Researcher: The target is a DUF2442 domain-containing protein from bacteria.
Target sequence: MLSPHVVELEVQEPYKLWLRFDDGITGIVDLSDSAALGGVFAAWTDQDFWRSAHIVADSGAVAWGDGTEVDVCPQSLYLDVTGQSFDELSSEDLPAIAD
Starting minibinder sequence: SEELRQMLRDMLTHMLRKSNTLVSKMDEDDAALANEFIAKIEAILADEDATARELFNLIKETKEEFRKRPSPDLQAVNQ

Predicted complex (target, then binder):
Amino acid sequence: MLSPHVVELEVQEPYKLWLRFDDGITGIVDLSDSAALGGVFAAWTDQDFWRSAHIVADSGAVAWGDGTEVDVCPQSLYLDVTGQSFDELSSEDLPAIAD
Amino acid sequence: SEELRQMLRDMLTHMLRKSNTLVSKMDEDDAALANEFIAKIEAILADEDATARELFNLIKETKEEFRKRPSPDLQAVNQ
Repeated sequence: MLSPHVVELEVQEPYKLWLRFDDGITGIVDLSDSAALGGVFAAWTDQDFWRSAHIVADSGAVAWGDGTEVDVCPQSLYLDVTGQSFDELSSEDLPAIAD
Repeated sequence: SEELRQMLRDMLTHMLRKSNTLVSKMDEDDAALANEFIAKIEAILADEDATARELFNLIKETKEEFRKRPSPDLQAVNQ
């Protein structure tokens, strides 16, 4: 699998996005845990800002507003949609990916 | 696989960009931690031969260390 890019998105509420990736995988992510972190994500409490979600064409990330401060990595979104965690790439999985 | 290795490099690139953007919002202690990992991420990305294992380990270390801090700016880098 090449590094995933988001190619289609639909904003849903609360704090949900429907996503399609360039490999055809689709799903819904729930970003409410990220929203609870606060910081730059506190801006998501403004509904107009939440609805400003858009795809960053060159990286395939999802960004909000002008795209400079609030975004979510497309790899994190892909792992979430496919039911995987980063930690599942454990030592047992890594021998298969080691050079 | 090379595909997974490239995905891990792209994750580090996003983490680096976010860290550089957010470090100015952090207090001194959090900024020092962010700058430590900025340097590590820059070094590993400059090494085109870094293995998928090495890339994974740095991402995991960064996520774990940033998660320990109450800083929402450090935790945002992990997203």

Modeller: Every structure and every outcome discussed here is computed by a structure prediction model, and none has been tested at the bench.

Researcher: Start with M11T. M11 sits on the binder's helix 1 and packs against the target's Q75 and F86. If that mutation were made, would you call the result a stronger or weaker binder?

Modeller: Weaker, by prediction, so the parent stays as it is. T11 only grazes the target's Q75 and no longer reaches F86. Two helix 3 contacts go as well: F56 with the target's L89, and K63 with its F86. Threonine is shorter and more polar than methionine, which probably leaves the greasy surface around F86 less well covered.

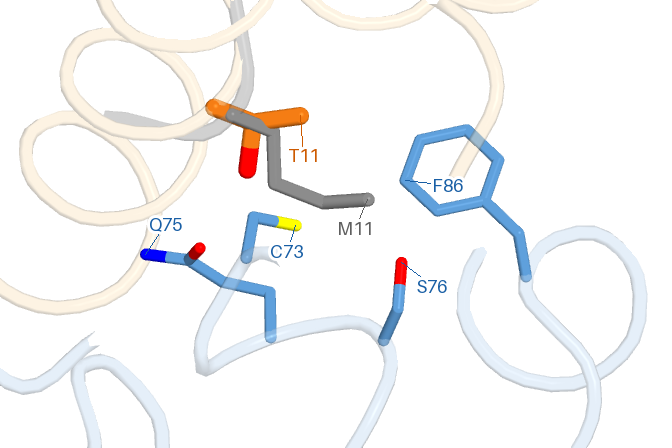
Close-up of M11T beside the target's C73, Q75, S76 and F86, with the old side chain in gray, the new one in orange and the target's residues in blue. Throughout, dashed lines are the polar contacts of just the one model drawn; the description keeps to bonds found in a majority of the models.

Researcher: Next, E3F/M11S/H14Q, all on helix 1. In the parent, E3 lightly touches the target's M1 and L2, M11 packs on its Q75 and F86, and H14 packs on its C73 and P74. Would this variant be a stronger or a weaker candidate for binding the target?

Modeller: Much weaker, according to the prediction, and the parent is kept. The model no longer settles on a trustworthy placement for the binder, so there are no new contacts to interpret. Serine at 11 gives up even more greasy surface than threonine does, which may contribute, but the three mutations can't be separated.

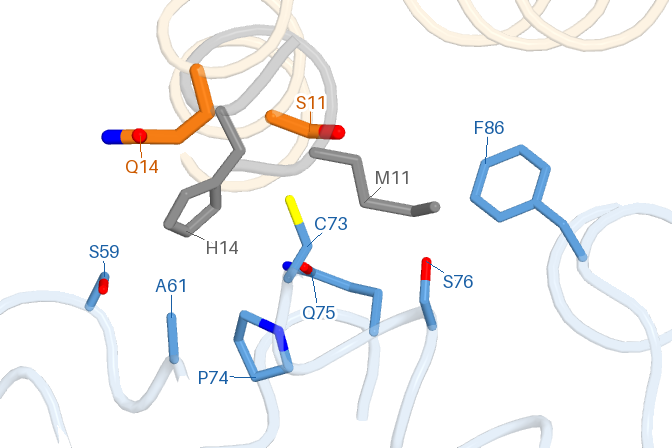
Close-up of M11S and H14Q, with the target's S59, A61, C73, P74, Q75, S76 and F86.

Researcher: Thinking about K18D for the binder. K18, further along helix 1, packs on the target's D71 and forms a salt bridge with it. Worth it?

Modeller: Probably not; binding is predicted to fall, and the parent is unchanged. D18 now sits near the target's D71, negative beside negative, and that repulsion is the likely cause. The binder's H14 picks up a hydrogen bond to D71 but stops packing on P74, and contacts from R53 to the target's L94 and from Q79 to its L37 are lost.

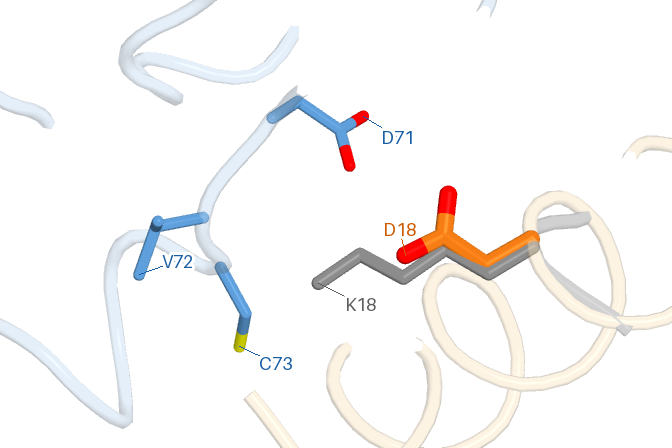
Close-up of K18D near the target's D71, V72 and C73.

Researcher: Back to the start of helix 1 with E3P. E3 makes only light contact with the target's M1 and L2. If E3P were made, is the result a stronger or weaker binder?

Modeller: Stronger, the model predicts, so E3P is carried into the parent. P3 now packs on the target's M1. A plausible reason is that an uncharged, nonpolar ring suits the neighbourhood of M1 and L2 better than a charged glutamate.

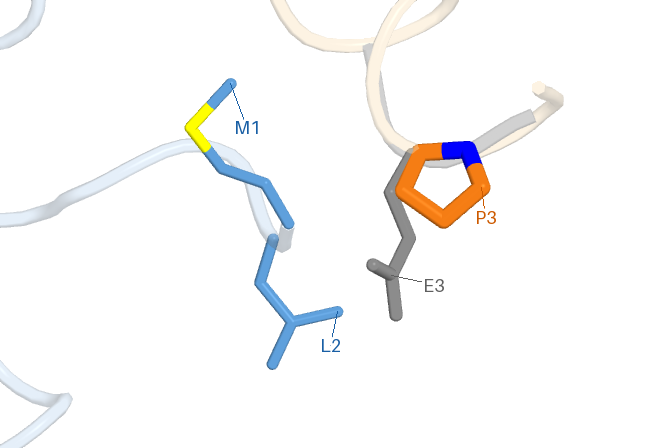
Close-up of E3P beside the target's M1 and L2.

Researcher: Now T21V/K63M/N78L, on helices 1, 3 and 4 in that order. T21 brushes the target's T68, K63 packs on its F86, and N78 brushes its S76. Would the variant be a stronger or a weaker candidate?

Modeller: Stronger, it is predicted, and all three mutations join the parent. V21 packs on the target's E69, M63 still packs on F86, and L78 still just brushes S76. P72 gains a contact with G38, while P3 loses M1 and Q79 loses L37. All three new side chains are more hydrophobic, which may help, but nothing here shows which one matters.

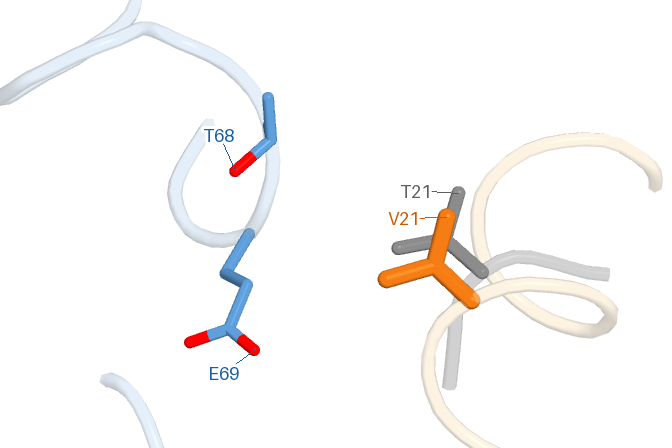
Close-up of T21V beside the target's T68 and E69.

Researcher: Thinking about L22N for the binder. L22 is on helix 1, at the edge of the interface, lightly touching the target's V40 and E69. Worth it?

Modeller: Probably not; a large drop in binding is predicted, and the parent holds. N22 has no lasting contact with the target, and neighbouring V21 stops packing on E69. Putting a polar side chain where a greasy one sat is the likely problem, though the drop looks large for such light contacts.

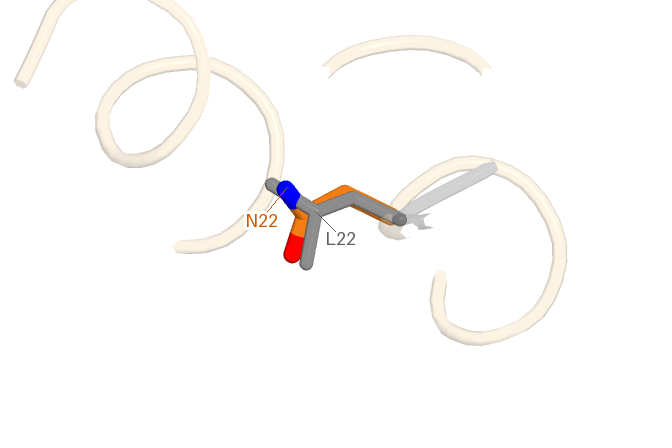
Close-up of L22N, with the old binder laid onto the new pose and no target residue near enough to draw.

Researcher: Consider K18R/L78Y/Q79L. K18 packs on the target's D71 and hydrogen-bonds to its backbone. L78 brushes S76. Q79, at the binder's C-terminal end, hydrogen-bonds to S34, packs on F41, and makes backbone hydrogen bonds with C73 and S76. If these were made, would you call the result stronger or weaker?

Modeller: Weaker, on the prediction, so none of them is kept. R18 packs on D71 and forms a salt bridge with it, and Y78 makes a backbone hydrogen bond to S76. L79 keeps F41 and the backbone bond with C73 but loses its hydrogen bonds to S34 and S76. Leucine's side chain can't hydrogen-bond, which may be part of the cost, but the three changes came together.

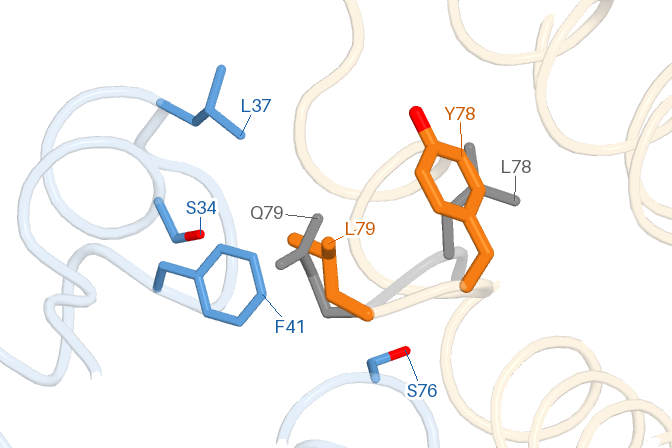
Close-up of L78Y and Q79L, with the target's S34, L37, F41 and S76.

Researcher: What about N57D, on helix 3? N57 has no lasting contact with the target. Would the variant be a stronger or a weaker candidate?

Modeller: Neither; it is predicted to be about equivalent, and the parent stays. D57 doesn't touch the target either, so the added charge probably has little there to act on.

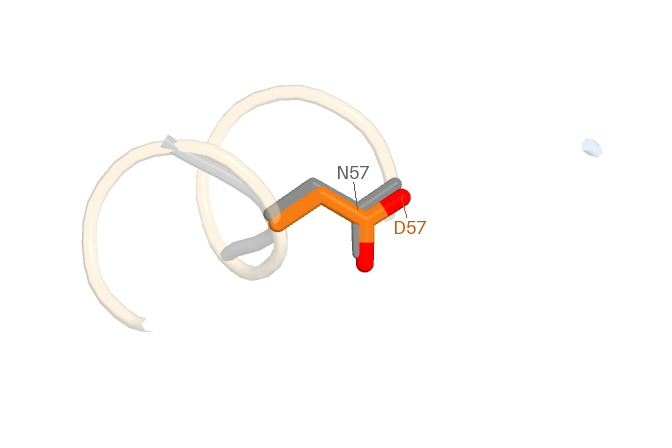
Close-up of N57D, with no target residue near enough to draw.

Researcher: Thinking about L78R for the binder. L78, near the end of helix 4, just brushes the target's S76. Worth it?

Modeller: Probably not; binding is predicted to fall, and L78 remains in the parent. R78 brushes S76 much as leucine did, so the contacts don't account for the result.

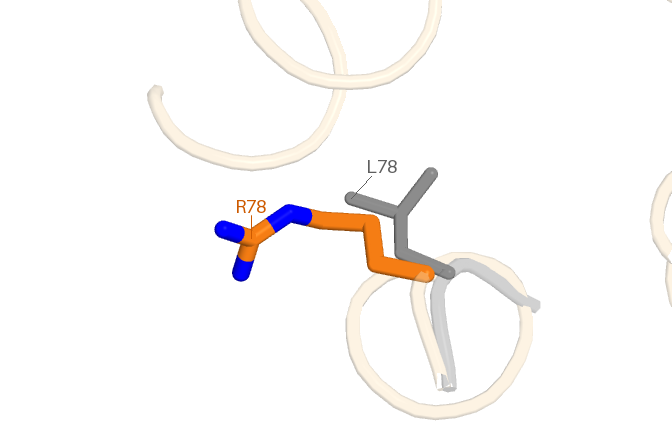
Close-up of L78R, with no target residue near enough to draw.

Researcher: On to M7F, in the middle of helix 1's contact face. M7 packs on the target's M1, S3, P4 and Q75. If M7F were made, would the result be a stronger or weaker binder?

Modeller: Stronger, by the model's estimate, and F7 enters the parent. It keeps P4 and Q75, gives up M1 and S3, and now packs on the target's L79 and L89. P72 loses its contact with G38. The likely gain is a large aromatic side chain resting against two leucines.

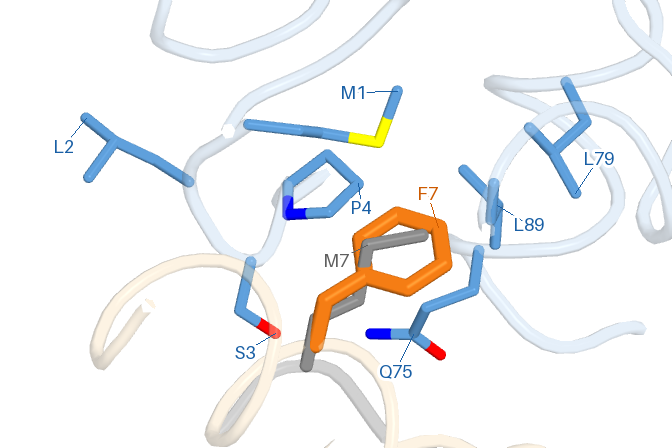
Close-up of M7F among the target's M1, L2, S3, P4, Q75, L79 and L89.

Researcher: Now A76F, on helix 4. A76 is small and packs on the target's F41. Would the variant be a stronger or a weaker candidate?

Modeller: Weaker, it is predicted, and the parent keeps A76. Yet F76 touches more: V40, F41, V70 and D71 on the target. K18 also gains a hydrogen bond to the backbone of D71, L22 packs on V40, and P72 packs on L37, while K25 loses V40. Perhaps the bulky ring fits only at some cost to its surroundings; the contact list itself doesn't explain the fall.

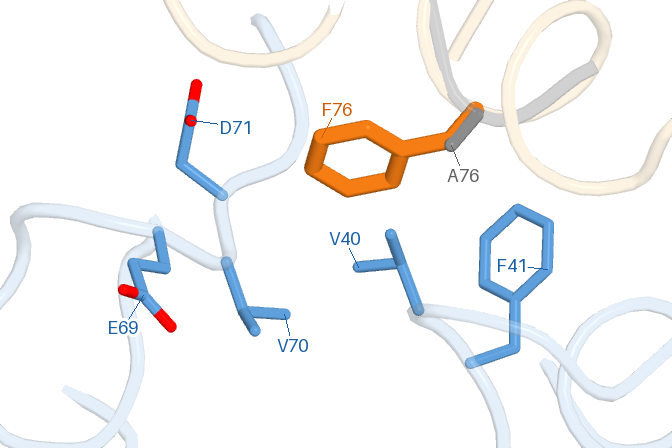
Close-up of A76F beside the target's V40, F41, E69, V70 and D71.

Researcher: Thinking about M63Y/P72G/D73G for the binder. M63, on helix 3, packs on the target's F86. On helix 4, P72 packs on G39 and the binder's D73 brushes V40. Worth it?

Modeller: Probably not; a large loss of binding is predicted, and the parent stands. Y63 leaves F86 and only brushes S76, G72 just grazes G39, and G73 touches nothing lastingly. K25 also loses V40, though R53 gains a hydrogen bond to the backbone of S90. Two glycines in a row may make that stretch too flexible, but the mutations can't be told apart.

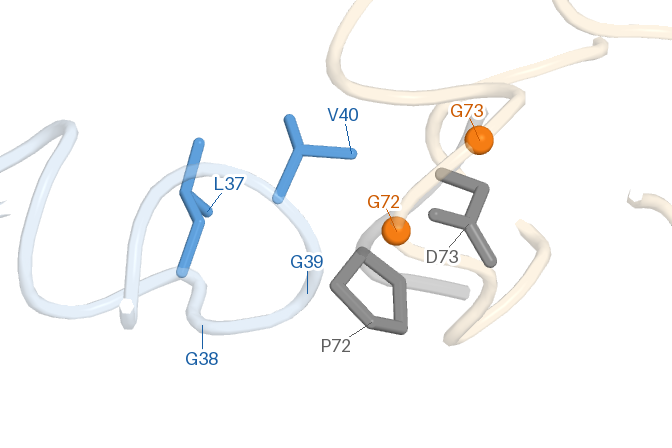
Close-up of P72G and D73G beside the target's L37, G38, G39 and V40.

Researcher: Take F7I/K18E/K60R. F7 packs on the target's P4, Q75, L79 and L89, K18 packs on D71, and K60 on helix 3 has a salt bridge with D87. If these were made, is the result stronger or weaker?

Modeller: Much weaker, the prediction says, so the parent is untouched. I7 shifts to the target's M1, L2 and S3, E18 lies close to the like-charged D71, and R60 only brushes F86 and D87. L4 gains contacts with D93 and L94, and H14 gains a hydrogen bond to D71 but loses P74. K25 loses V40 and F56 loses L89. Charge repulsion at 18 is a likely contributor, with its share unknown.

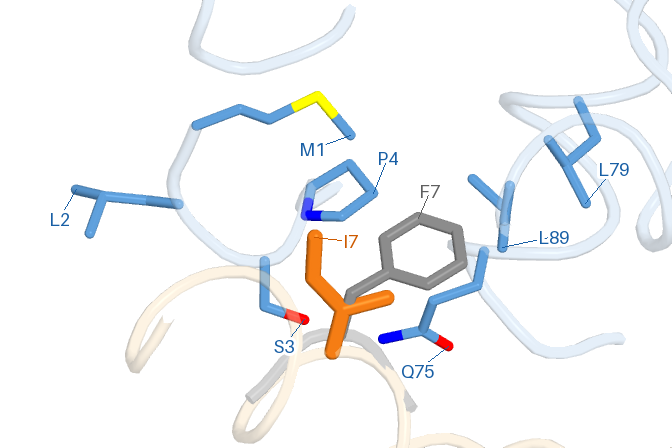
Close-up of F7I among the target's M1, L2, S3, P4, Q75, L79 and L89.

Researcher: What about L74F, on helix 4? L74 has no lasting contact with the target. Would it be a stronger or a weaker candidate?

Modeller: Weaker, it is predicted, and the parent keeps L74. F74 doesn't touch the target either. Around it, P72 gains L37 and G38, Q79 gains V72, and K25 loses V40. Those shifts don't explain the fall; the larger ring may disturb packing within the binder.

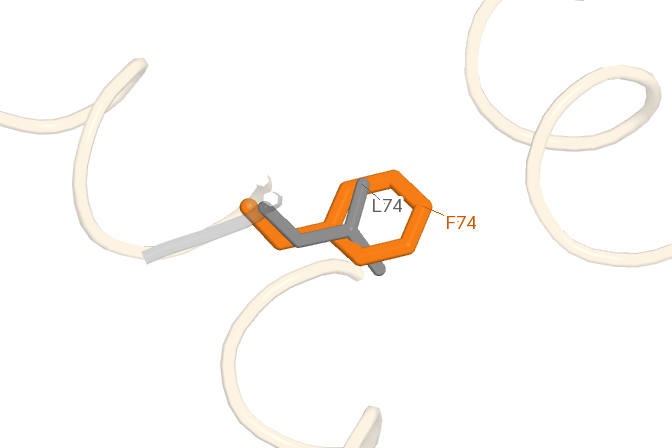
Close-up of L74F, with no target residue near enough to draw.

Researcher: Return to position 22, this time with L22A. L22 still lightly touches the target's V40 and E69. Worth it?

Modeller: Probably not; binding is predicted to fall, and L22 stays in the parent. A22 has no lasting contact with the target, and K25 loses V40, although K18 gains a hydrogen bond to the backbone of D71. Alanine is nonpolar but small, so the missing bulk is the likely reason.

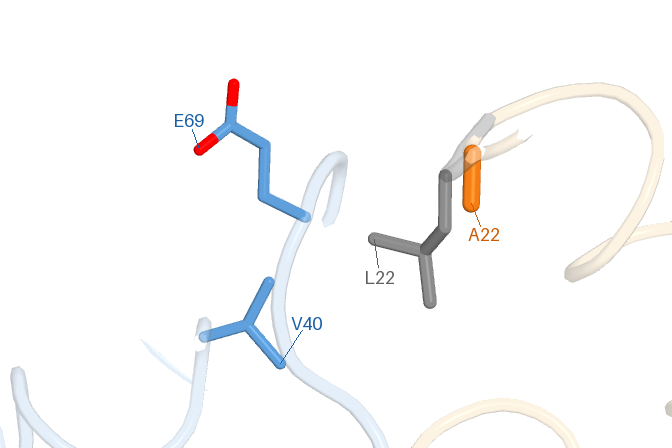
Close-up of L22A beside the target's V40 and E69.

Researcher: Now P72I on its own. P72 packs on the target's G39. If it were made, would you call the result a stronger or weaker binder?

Modeller: Much weaker, by prediction, and the parent keeps P72. I72 packs on L37, G38 and G39, more than proline does, while K25 loses V40. The contacts don't explain so large a fall. Losing proline's rigidity is one possible reason.

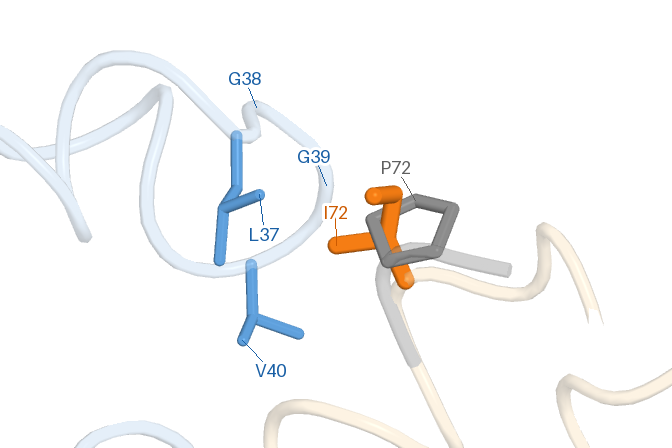
Close-up of P72I beside the target's L37, G38, G39 and V40.

Researcher: And L8D/K18Q/K60F? L8, on helix 1, packs on the target's F86, K18 packs on D71, and K60 has its salt bridge with D87. Would the variant be a stronger or a weaker candidate?

Modeller: Much weaker, it is predicted, and the parent stays. The binder's position is too uncertain in the model for any new contact to be read. A charged aspartate facing F86 is a likely source of trouble, but the two lost lysines could matter too.

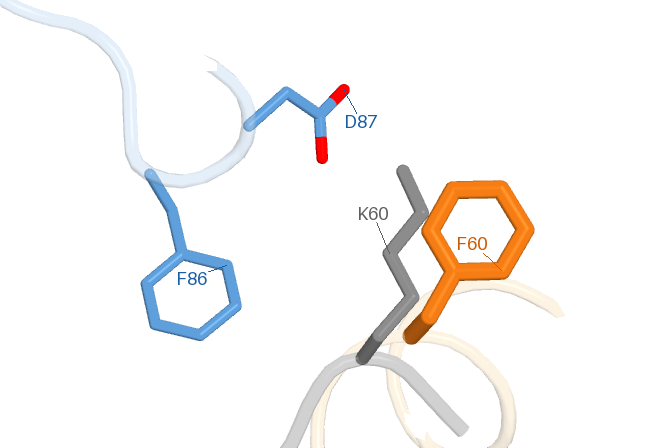
Close-up of K60F beside the target's F86 and D87, with the variant laid onto the earlier design's pose.

Researcher: Which design does that leave as the best?

Modeller: The parent carrying E3P/M7F/T21V/K63M/N78L, which is predicted to bind far more strongly than the starting design.
Best design sequence: SEPLRQFLRDMLTHMLRKSNVLVSKMDEDDAALANEFIAKIEAILADEDATARELFNLIKETMEEFRKRPSPDLQAVLQ

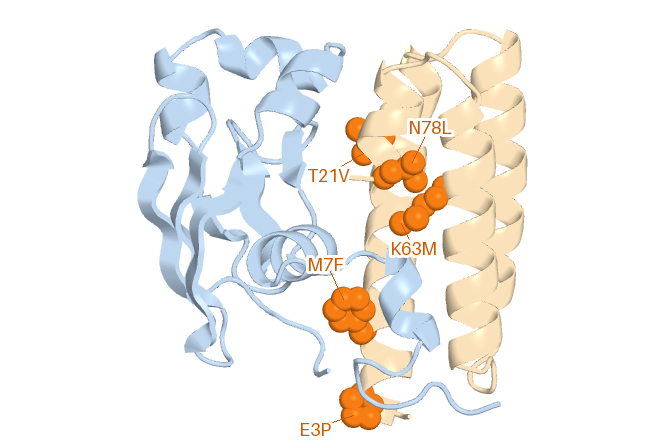
The whole complex, with the target in pale blue, the binder in pale orange and the side chains that differ from the start as orange spheres.

Researcher: So what does this target want from a binder?

Modeller: First, a greasy face on helix 1. L4, F7, L8 and M11 cover the target's P4, Q75, L79, F86, L89 and I97. The predictions favor phenylalanine over methionine at 7, and methionine over threonine at 11. From helix 3, F56, I59 and M63 also pack on F86.

Researcher: And around that face?

Modeller: Positive charge opposite the target's acids: R17 pairs with D71, K25 with E69 and K60 with D87. K18 lies against D71, where aspartate alone is predicted to hurt; arginine there was tried only alongside other changes, so it remains open. On helix 4, the predictions favor proline at 72 over isoleucine and a small alanine at 76 over phenylalanine. Q79 bonds to S34, but its value was never isolated.

Researcher: What should a designer avoid?

Modeller: Acids beside D71, and neglect of positions that hardly touch the target. Leucine is favored at 22 over asparagine or alanine, at 74 over phenylalanine and at 78 over arginine, while 57 accepts asparagine or aspartate equally. Nor should new contacts be taken as proof of a gain: A76F and P72I both add them, and both are predicted to bind less well.